Mutating a nanobody against an exosome protein from unclassified Nitrosopumilus

Target, the exosome protein or possibly one domain of it: MNVVLEIGTKNYLDDLLCIKKHLSHMETLVGCHASYTLSEPSSKFGWTFFKLEFKSNLQISISEKFSDTLLKYQLNDESQTFAKFMGDYFLSRGCNVKINPVN

Starting nanobody, numbered sequentially along the chain like the target: QVQLQESGGGLVQAGGSLRLSCAGSGRTAGIFVMAWFRQAPGKEREFVSSIELGSGDTVYRDSVKGRFTIARDNAANAVYLQMNSLKPEDTAVYYCAALDRDTFQEYWGQGTQVTVSS

The two are predicted to dock like this:
Amino acid sequence: MNVVLEIGTKNYLDDLLCIKKHLSHMETLVGCHASYTLSEPSSKFGWTFFKLEFKSNLQISISEKFSDTLLKYQLNDESQTFAKFMGDYFLSRGCNVKINPVN
Amino acid sequence: QVQLQESGGGLVQAGGSLRLSCAGSGRTAGIFVMAWFRQAPGKEREFVSSIELGSGDTVYRDSVKGRFTIARDNAANAVYLQMNSLKPEDTAVYYCAALDRDTFQEYWGQGTQVTVSS
């Protein structure tokens, strides 16, 4: 089953470019290609939202590459753990987005 | 399925302060953004401020930044708008709104009148 994250941003164009750049870097790092999709945005109340879907090969490869880091989060739910990791990853790269798992 | 009730509106002199409250009830678990809008007579409803309930991150209309503060009380399913240094231009009906995370369904309150006299 593909992992889906909801991304929230106050600066859509800048943050979209940031996310694309760093997803491309992540795919290169873990040996994946064209293994994610981004939905059309929806804007309301001063916020813009879109969904990021990971194919299983990408999610698994990221989780294997960063397994030591993921263990440190000590969350009971693997989906929430992955979402928090990806949120921290994007933030560390300057993508100021909010990330939540889509159940 | 979500009901929003505003309170705290009224008449105040320019330079004064008011605090608006918005209480949410019903099926609020999916609500992730709450906001304030306002509408003056003869004008379109305009965005004032919003807050993302999980993080506390906020957005403000430029004309109210520094004067208005939105805050949340997640335990009470409520948000507040502290309005300081009020100007006659702030006179409007203020509406609370909420946004569902999954469906983007909007929920709106009935509005509360704010009148700022010179």
């Amino acid at each position: 089953m593909n992992v889906v994250l909801e991304i929230g941003t106050k600066n859509y164009l800048d943050d979209l470019l940031c996310i694309k750049k760093h997803l491309s870097h992540m795919e290169t790092l873990v040996g994946c290609h064209a293994s994610y999709t981004l939905s059309e945005p929806s804007s309301k109340f001063g916020w813009t939202f879109f969904k990021l879907e990971f194919k299983s090969n990408l999610q698994i490869s990221i989780s294997e590459k960063f397994s030591d880091t993921l263990l440190k989060y000590q969350l009971n739910d693997e989906s929430q753990t992955f979402a928090k990791f990806m949120g921290d990853y994007f933030l560390s790269r300057g993508c100021n987005v909010k990330i939540n798992p889509v159940n | 399925q979500v009901q929003l009730q505003e309170s705290g509106g009224g008449l105040v002199q320019a330079g004064g302060s008011l605090r608006l409250s918005c209480a949410g009830s019903g099926r609020t678990a999916g609500i992730f953004v709450m906001a304030w809008f306002r509408q003056a007579p003869g004008k379109e409803r305009e965005f004032v401020s919003s807050i993302e309930l999980g993080s506390g991150d906020t957005v403000y209309r430029d004309s109210v930044k520094g004067r208005f503060t939105i805050a949340r009380d997640n335990a009470a399913n409520a948000v507040y708008l502290q309005m300081n240094s009020l100007k006659p231009e702030d006179t409007a009906v203020y509406y609370c709104a909420a946004l569902d995370r999954d469906t983007f369904q909007e929920y709106w309150g009935q509005g509360t009148q704010v009148t700022v006299s010179s």

All structures and outcomes below are model predictions, and none was tested by experiment.

The first mutation was serine 50 to valine, in the nanobody's CDR2. The starting design, which served as the reference, had no reliable docking position, so Ser50 had no assignable contacts. The predicted effect on target engagement was a reduction. Valine traded a hydroxyl for a branched hydrocarbon, but the mutant also lacked a trustworthy pose, leaving the loss unexplained.

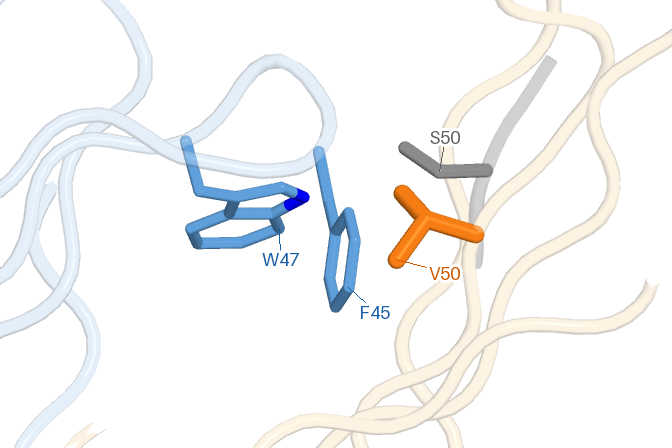
Serine 50 to valine near target Phe45 and Trp47, with the old side chain in gray, the new one in orange and target residues in blue. The close-ups each come from a single predicted structure, whose polar contacts are dashed; only those that persist from model to model count as bonds in the text.

The same serine, with no known partner, was changed to threonine. This was a setback for predicted binding. Threonine kept the hydroxyl and added a methyl group, so a hydroxyl alone did not appear sufficient here. The placement remained uncertain.

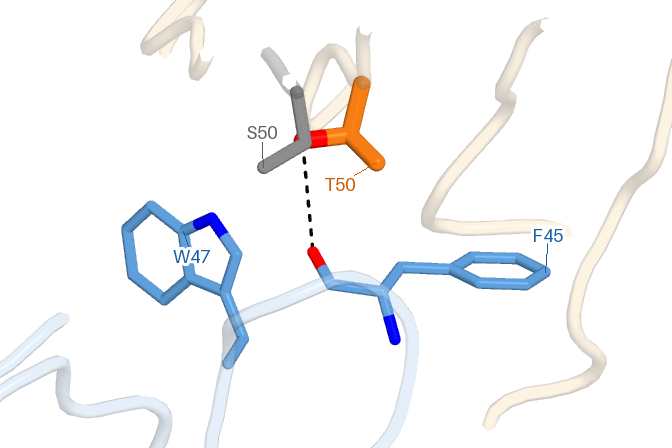
Serine 50 to threonine, with target Phe45 and Trp47.

Serine 50 to phenylalanine put an aromatic ring at this unplaced position. It lowered the computed affinity, and no dependable pose emerged. Like valine and threonine, phenylalanine is larger than serine, which hinted at limited room.

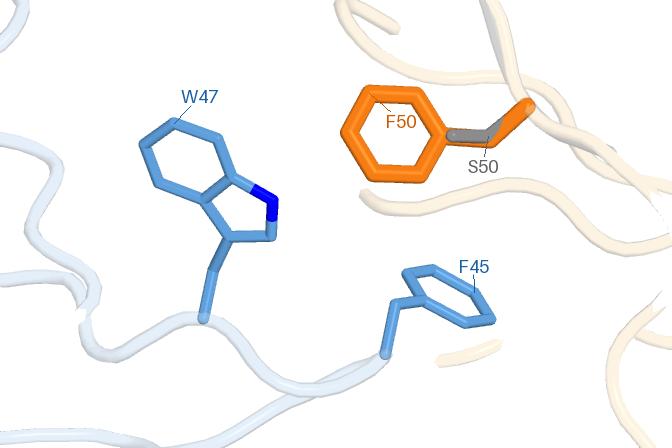
Serine 50 to phenylalanine beside target Phe45 and Trp47, with the old binder overlaid on the new pose.

Alanine 35 to methionine lengthened a CDR1 side chain that had no established contacts. In a word, the prediction was worse. The mutant did not settle on the target, so there were no contacts to show why.

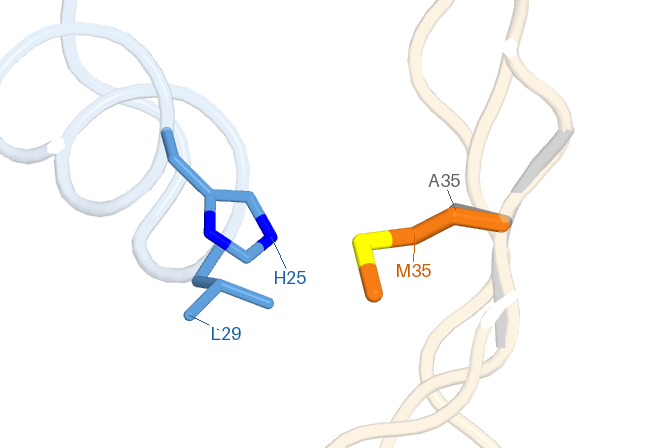
Alanine 35 to methionine near target His25 and Leu29, with the old binder overlaid on the new pose.

Phenylalanine 32 to tyrosine altered another CDR1 residue whose partners were unknown. The mutant's modelled association was on par with the reference. The ring was kept and a hydroxyl added, a conservative change that left the docking unresolved.

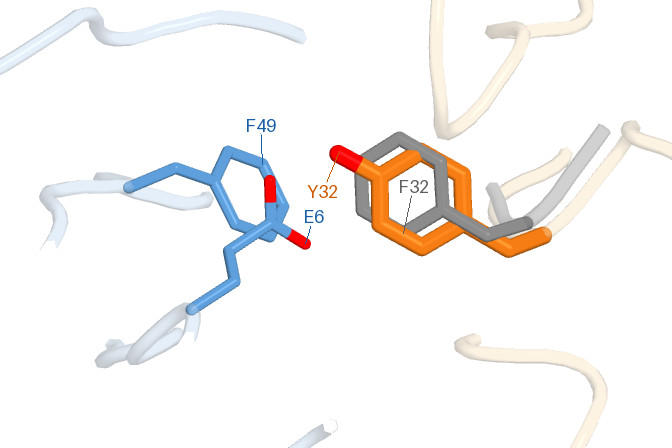
Phenylalanine 32 to tyrosine, with target Glu6 and Phe49.

Glutamate 106 to arginine reversed a charge in CDR3, where no contacts could yet be assigned. Predicted association seemed to deteriorate. Extra positive charge may have been unwelcome, but without a credible pose this was only a guess.

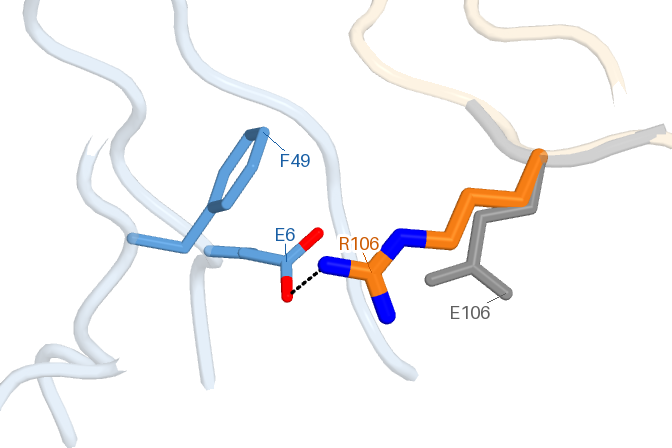
Glutamate 106 to arginine near target Glu6 and Phe49, with the old binder overlaid on the new pose.

Aspartate 57 to isoleucine replaced a CDR2 carboxylate, also without a defined partner, with a branched nonpolar group. Computed engagement fell relative to the reference. The complex stayed ill defined and offered no explanation.

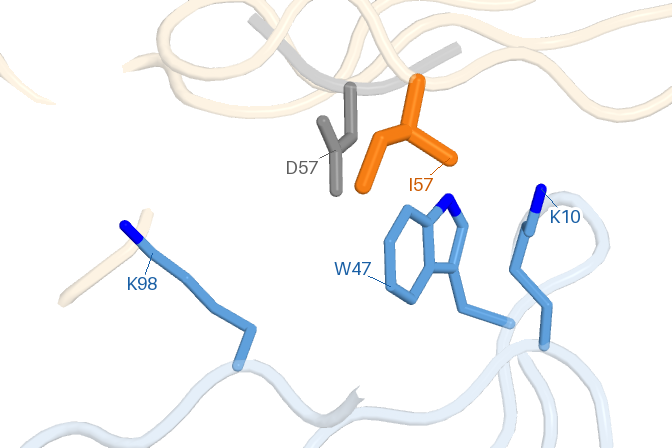
Aspartate 57 to isoleucine, with target Lys10, Trp47 and Lys98.

Serine 50 to aspartate placed a negative charge on the still unplaced CDR2 site. The model counted it a setback for binding, again without a reliable pose. Nonpolar, polar, aromatic and acidic replacements had all fared worse, consistent with a preference for serine's small size.

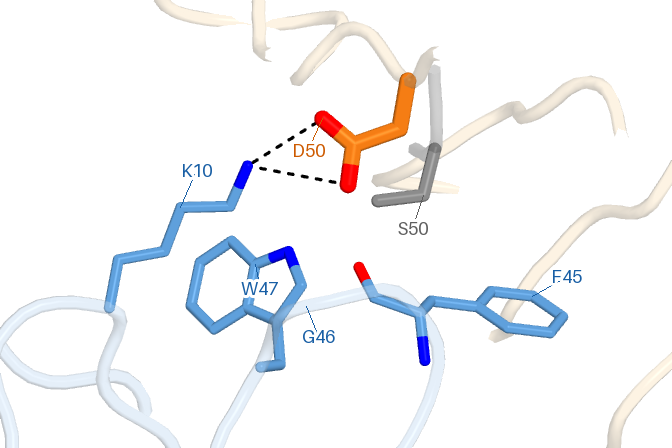
Serine 50 to aspartate, with target Lys10, Phe45, Gly46 and Trp47.

Aspartate 57, its contacts still unknown, was changed to tryptophan. This left the expected affinity about the same, and the reference was kept. Isoleucine and tryptophan both removed the charge yet fared differently, and their uncertain poses could not account for the difference.

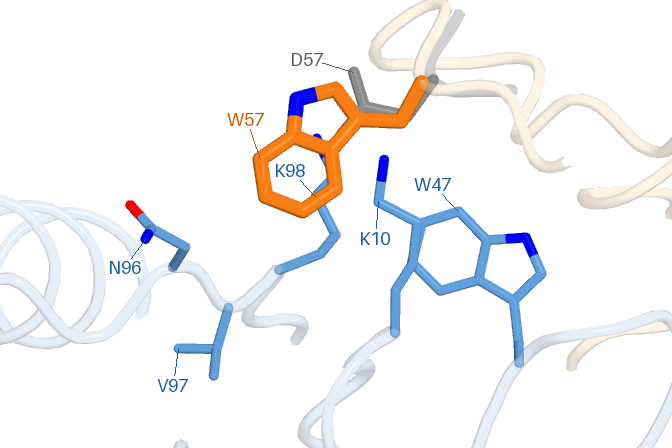
Aspartate 57 to tryptophan, with target Lys10, Trp47, Asn96, Val97 and Lys98.

Leucine 99 to histidine changed a CDR3 residue with no assignable contacts. The computed verdict was worse. No firm pose appeared, though a polar ring may have been a poor substitute for a hydrophobic side chain.

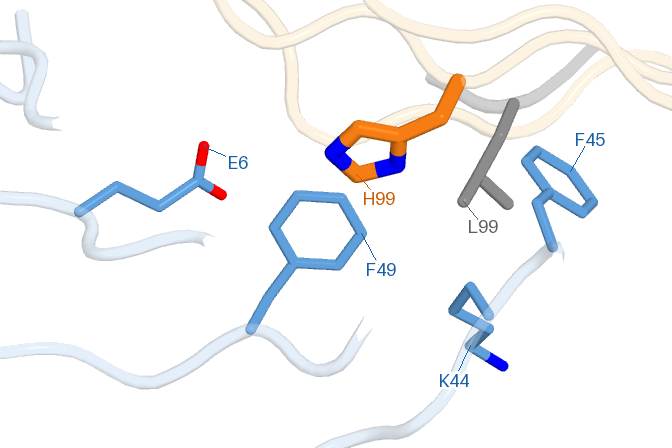
Leucine 99 to histidine, with target Glu6, Lys44, Phe45 and Phe49.

Leucine 99 to glycine removed that same side chain altogether. Association was predicted to be disfavored relative to the reference, and the docking remained unsettled. Together with histidine, this suggested that the position needed nonpolar bulk.

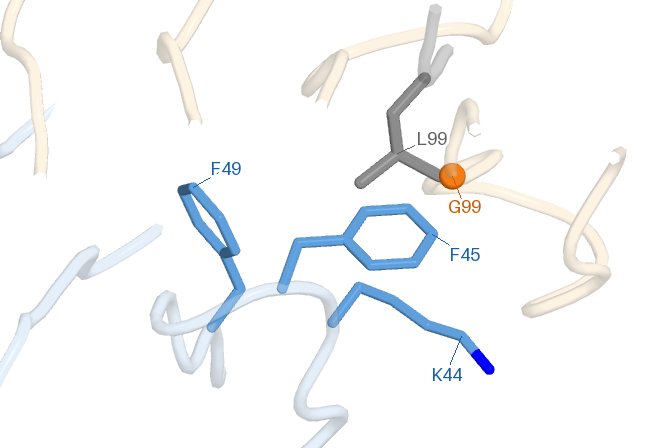
Leucine 99 to glycine, with target Lys44, Phe45 and Phe49.

Arginine 101 to aspartate reversed the charge of another CDR3 residue with no known partner. Predicted association seemed to improve greatly, and this mutant became the reference. The nanobody now took a well-defined pose. Its Asp101 lay against target Lys98, formed a salt bridge with it and made a backbone hydrogen bond to target Asn100, both on a strand. Arginine would probably have been repelled by that lysine, so one mutation may have turned an obstacle into an anchor.

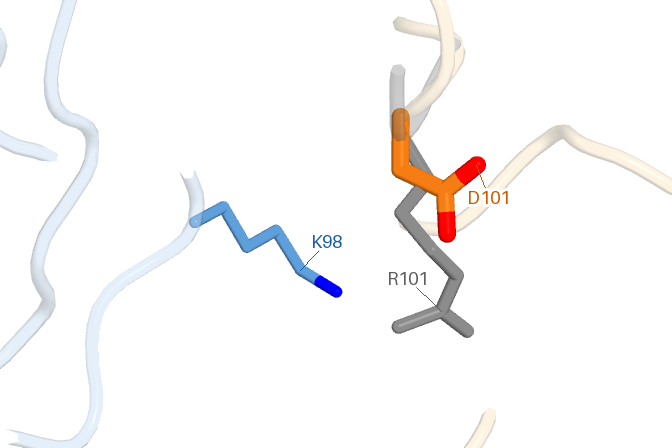
Arginine 101 to aspartate beside target Lys98, with the old binder overlaid on the new pose.

Glutamate 52 to glutamine was made in CDR2 of the new reference. Glu52 had rested against target Lys10 and Trp47 and formed a salt bridge with Lys10. Modelled engagement was sharply reduced, and the defined pose was lost. Glutamine has nearly the shape of glutamate but no charge, which pointed to the salt bridge as the important feature.

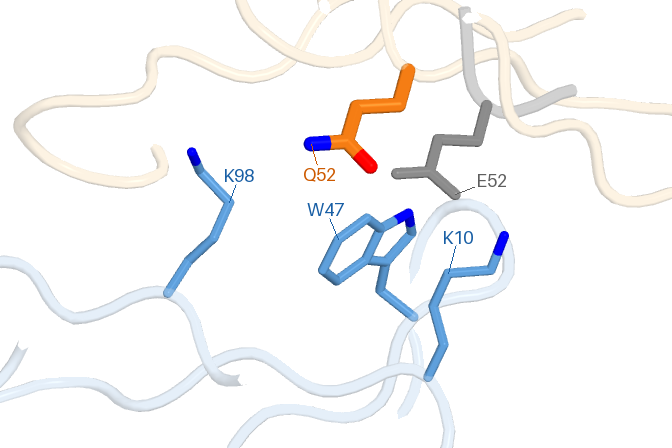
Glutamate 52 to glutamine, with target Lys10, Trp47 and Lys98.

Leucine 99 to methionine changed a side chain that now packed against target Phe45 and Phe49. It was an improvement for predicted binding and was carried forward alongside Asp101. Met99 kept both aromatic contacts and also reached target Lys44, although the nanobody's Glu106 lost its salt bridge to that lysine. A longer, flexible side chain probably fitted this patch better while retaining the hydrophobic character that histidine and glycine lacked.

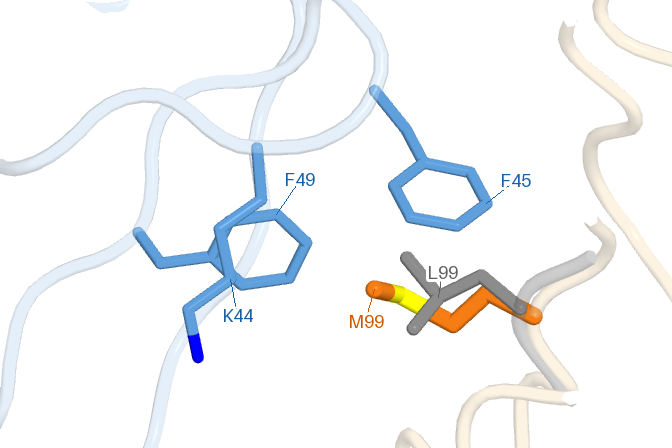
Leucine 99 to methionine, with target Lys44, Phe45 and Phe49.

Glutamate 52 to tryptophan replaced the residue that paired with target Lys10 and touched Trp47. It lowered the computed affinity by a large margin. The pose shifted, and Trp52 lay against target Gly8, Trp47, Phe49 and Lys98. Nanobody Phe32 left Trp47 and Lys98 for Phe49, which nanobody Val33 also reached, and nanobody Ser50 gained packing against target Phe45. Both salt bridges to Lys10 disappeared, the one from position 52 and the one from nanobody Asp57. The new packing apparently could not make up for them.

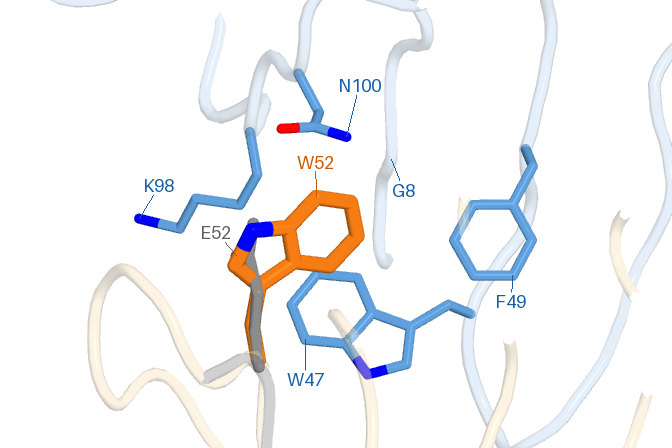
Glutamate 52 to tryptophan among target Gly8, Trp47, Phe49, Lys98 and Asn100, with the old binder overlaid on the new pose.

Glycine 30 to serine changed a CDR1 residue that made no persistent contact with the target. In a word, the prediction was better, and the mutant, retaining Asp101 and Met99, became the reference. Ser30 made no lasting contact either, so the interface did not explain the gain. Serine allows fewer backbone conformations than glycine and may have steadied the loop.

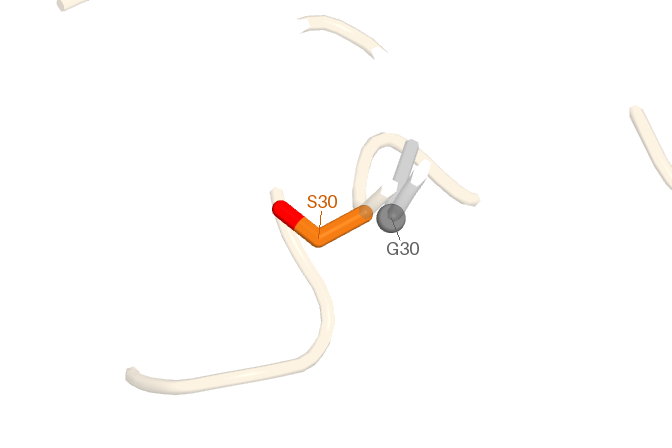
Glycine 30 to serine, with no target residue close enough to be drawn.

Phenylalanine 32 to serine removed a ring that sat against target Trp47 and Lys98. The mutant's modelled association was strongly disfavored relative to the reference, and it no longer docked reliably. A ring can cover both an indole and the hydrocarbon stem of a lysine, which serine is too small to do. The neutral result with tyrosine also fitted a need for a ring, although it came from the poorly docked starting design.

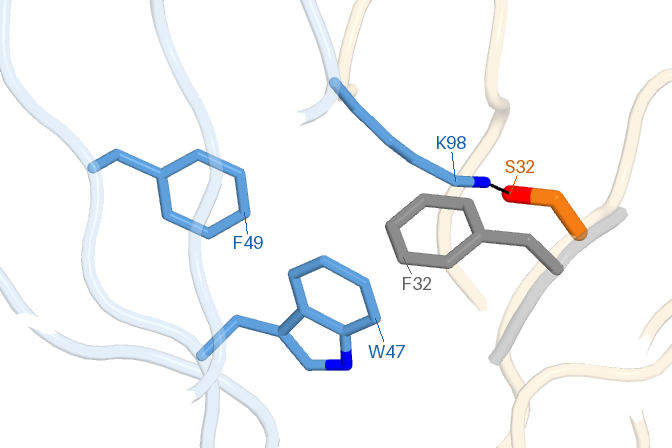
Phenylalanine 32 to serine, with target Trp47, Phe49 and Lys98.

Glutamate 52 to tyrosine again altered the residue that touched target Trp47 and formed a salt bridge with Lys10. Predicted association seemed to deteriorate severely. In a shifted pose, Tyr52 packed against target Trp47, Phe49 and Lys98 and hydrogen bonded to Asn100. Elsewhere on the nanobody, Phe32 moved from Trp47 to Phe49, Ser50 gained a hydrogen bond to Trp47 and Val59 reached Lys10. Asp57, however, lost its salt bridge to Lys10, and Asp101 its packing against Lys98. Glutamine, tryptophan and tyrosine all lacked the negative charge, the likeliest common cause of their large losses.

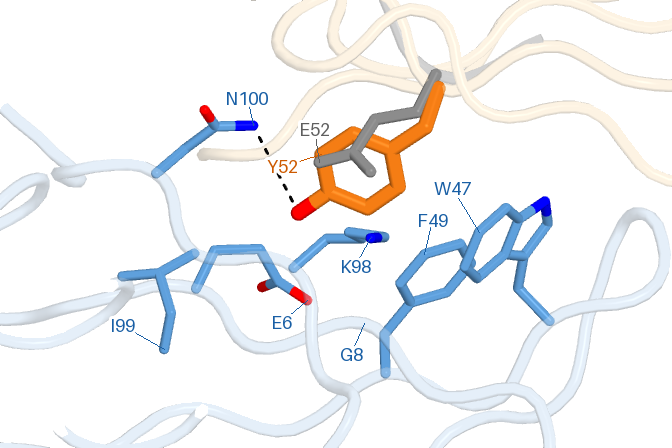
Glutamate 52 to tyrosine among target Trp47, Phe49, Lys98 and Asn100, with the old binder overlaid on the new pose.

The best design overall carried arginine 101 to aspartate, leucine 99 to methionine and glycine 30 to serine. It had a confidently modelled interface and was predicted to bind far better than the starting nanobody.

Final sequence: QVQLQESGGGLVQAGGSLRLSCAGSGRTASIFVMAWFRQAPGKEREFVSSIELGSGDTVYRDSVKGRFTIARDNAANAVYLQMNSLKPEDTAVYYCAAMDDDTFQEYWGQGTQVTVSS

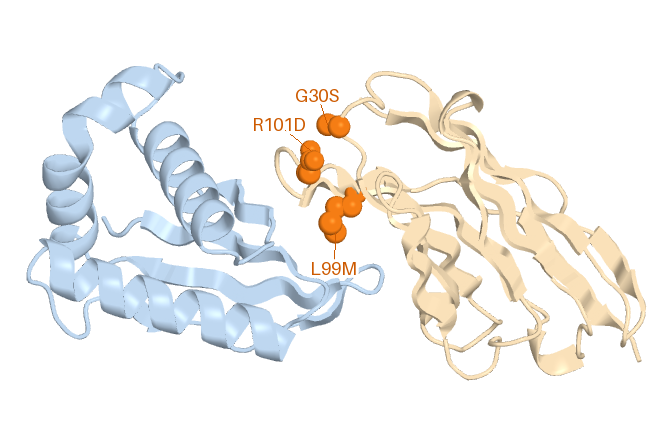
The whole final complex, with the target in pale blue, the binder in pale orange and the side chains that differ from the start as orange spheres.

Taken together, the predictions favored acidic side chains facing two of the target's lysines. Lys98 paired with nanobody Asp101, the mutation that first produced a defined pose, and Lys10 with nanobody Glu52 and Asp57. The case for a charge was strong at position 52 and weaker at 57, which was varied only before the pose settled.

The target's aromatic residues called for hydrophobic cover. Phe45, in a loop, was surrounded by nanobody Val33, Ala35, Phe37, Phe47, Ala97, Met99, Glu106 and Trp108, and its backbone accepted a hydrogen bond from nanobody Ser50. Nanobody Phe47 and Val59 covered the adjacent Gly46. On the strands, target Trp47 and Lys98 met the ring of nanobody Phe32, while target Glu6, Phe49, Lys98 and Asn100 met that of nanobody Phe104, which was never varied. The models preferred a flexible hydrophobic methionine at nanobody position 99, an aromatic ring at 32, and serine over glycine at 30, outside the contact surface.

The predictions argued against arginine at nanobody position 101, a small polar residue at 32 and uncharged replacements for Glu52, even those that made new contacts. With less certainty, since these were tried only in the poorly docked starting design, they also disfavored larger side chains at 35 and 50, histidine or glycine at 99, isoleucine at 57 and arginine at 106.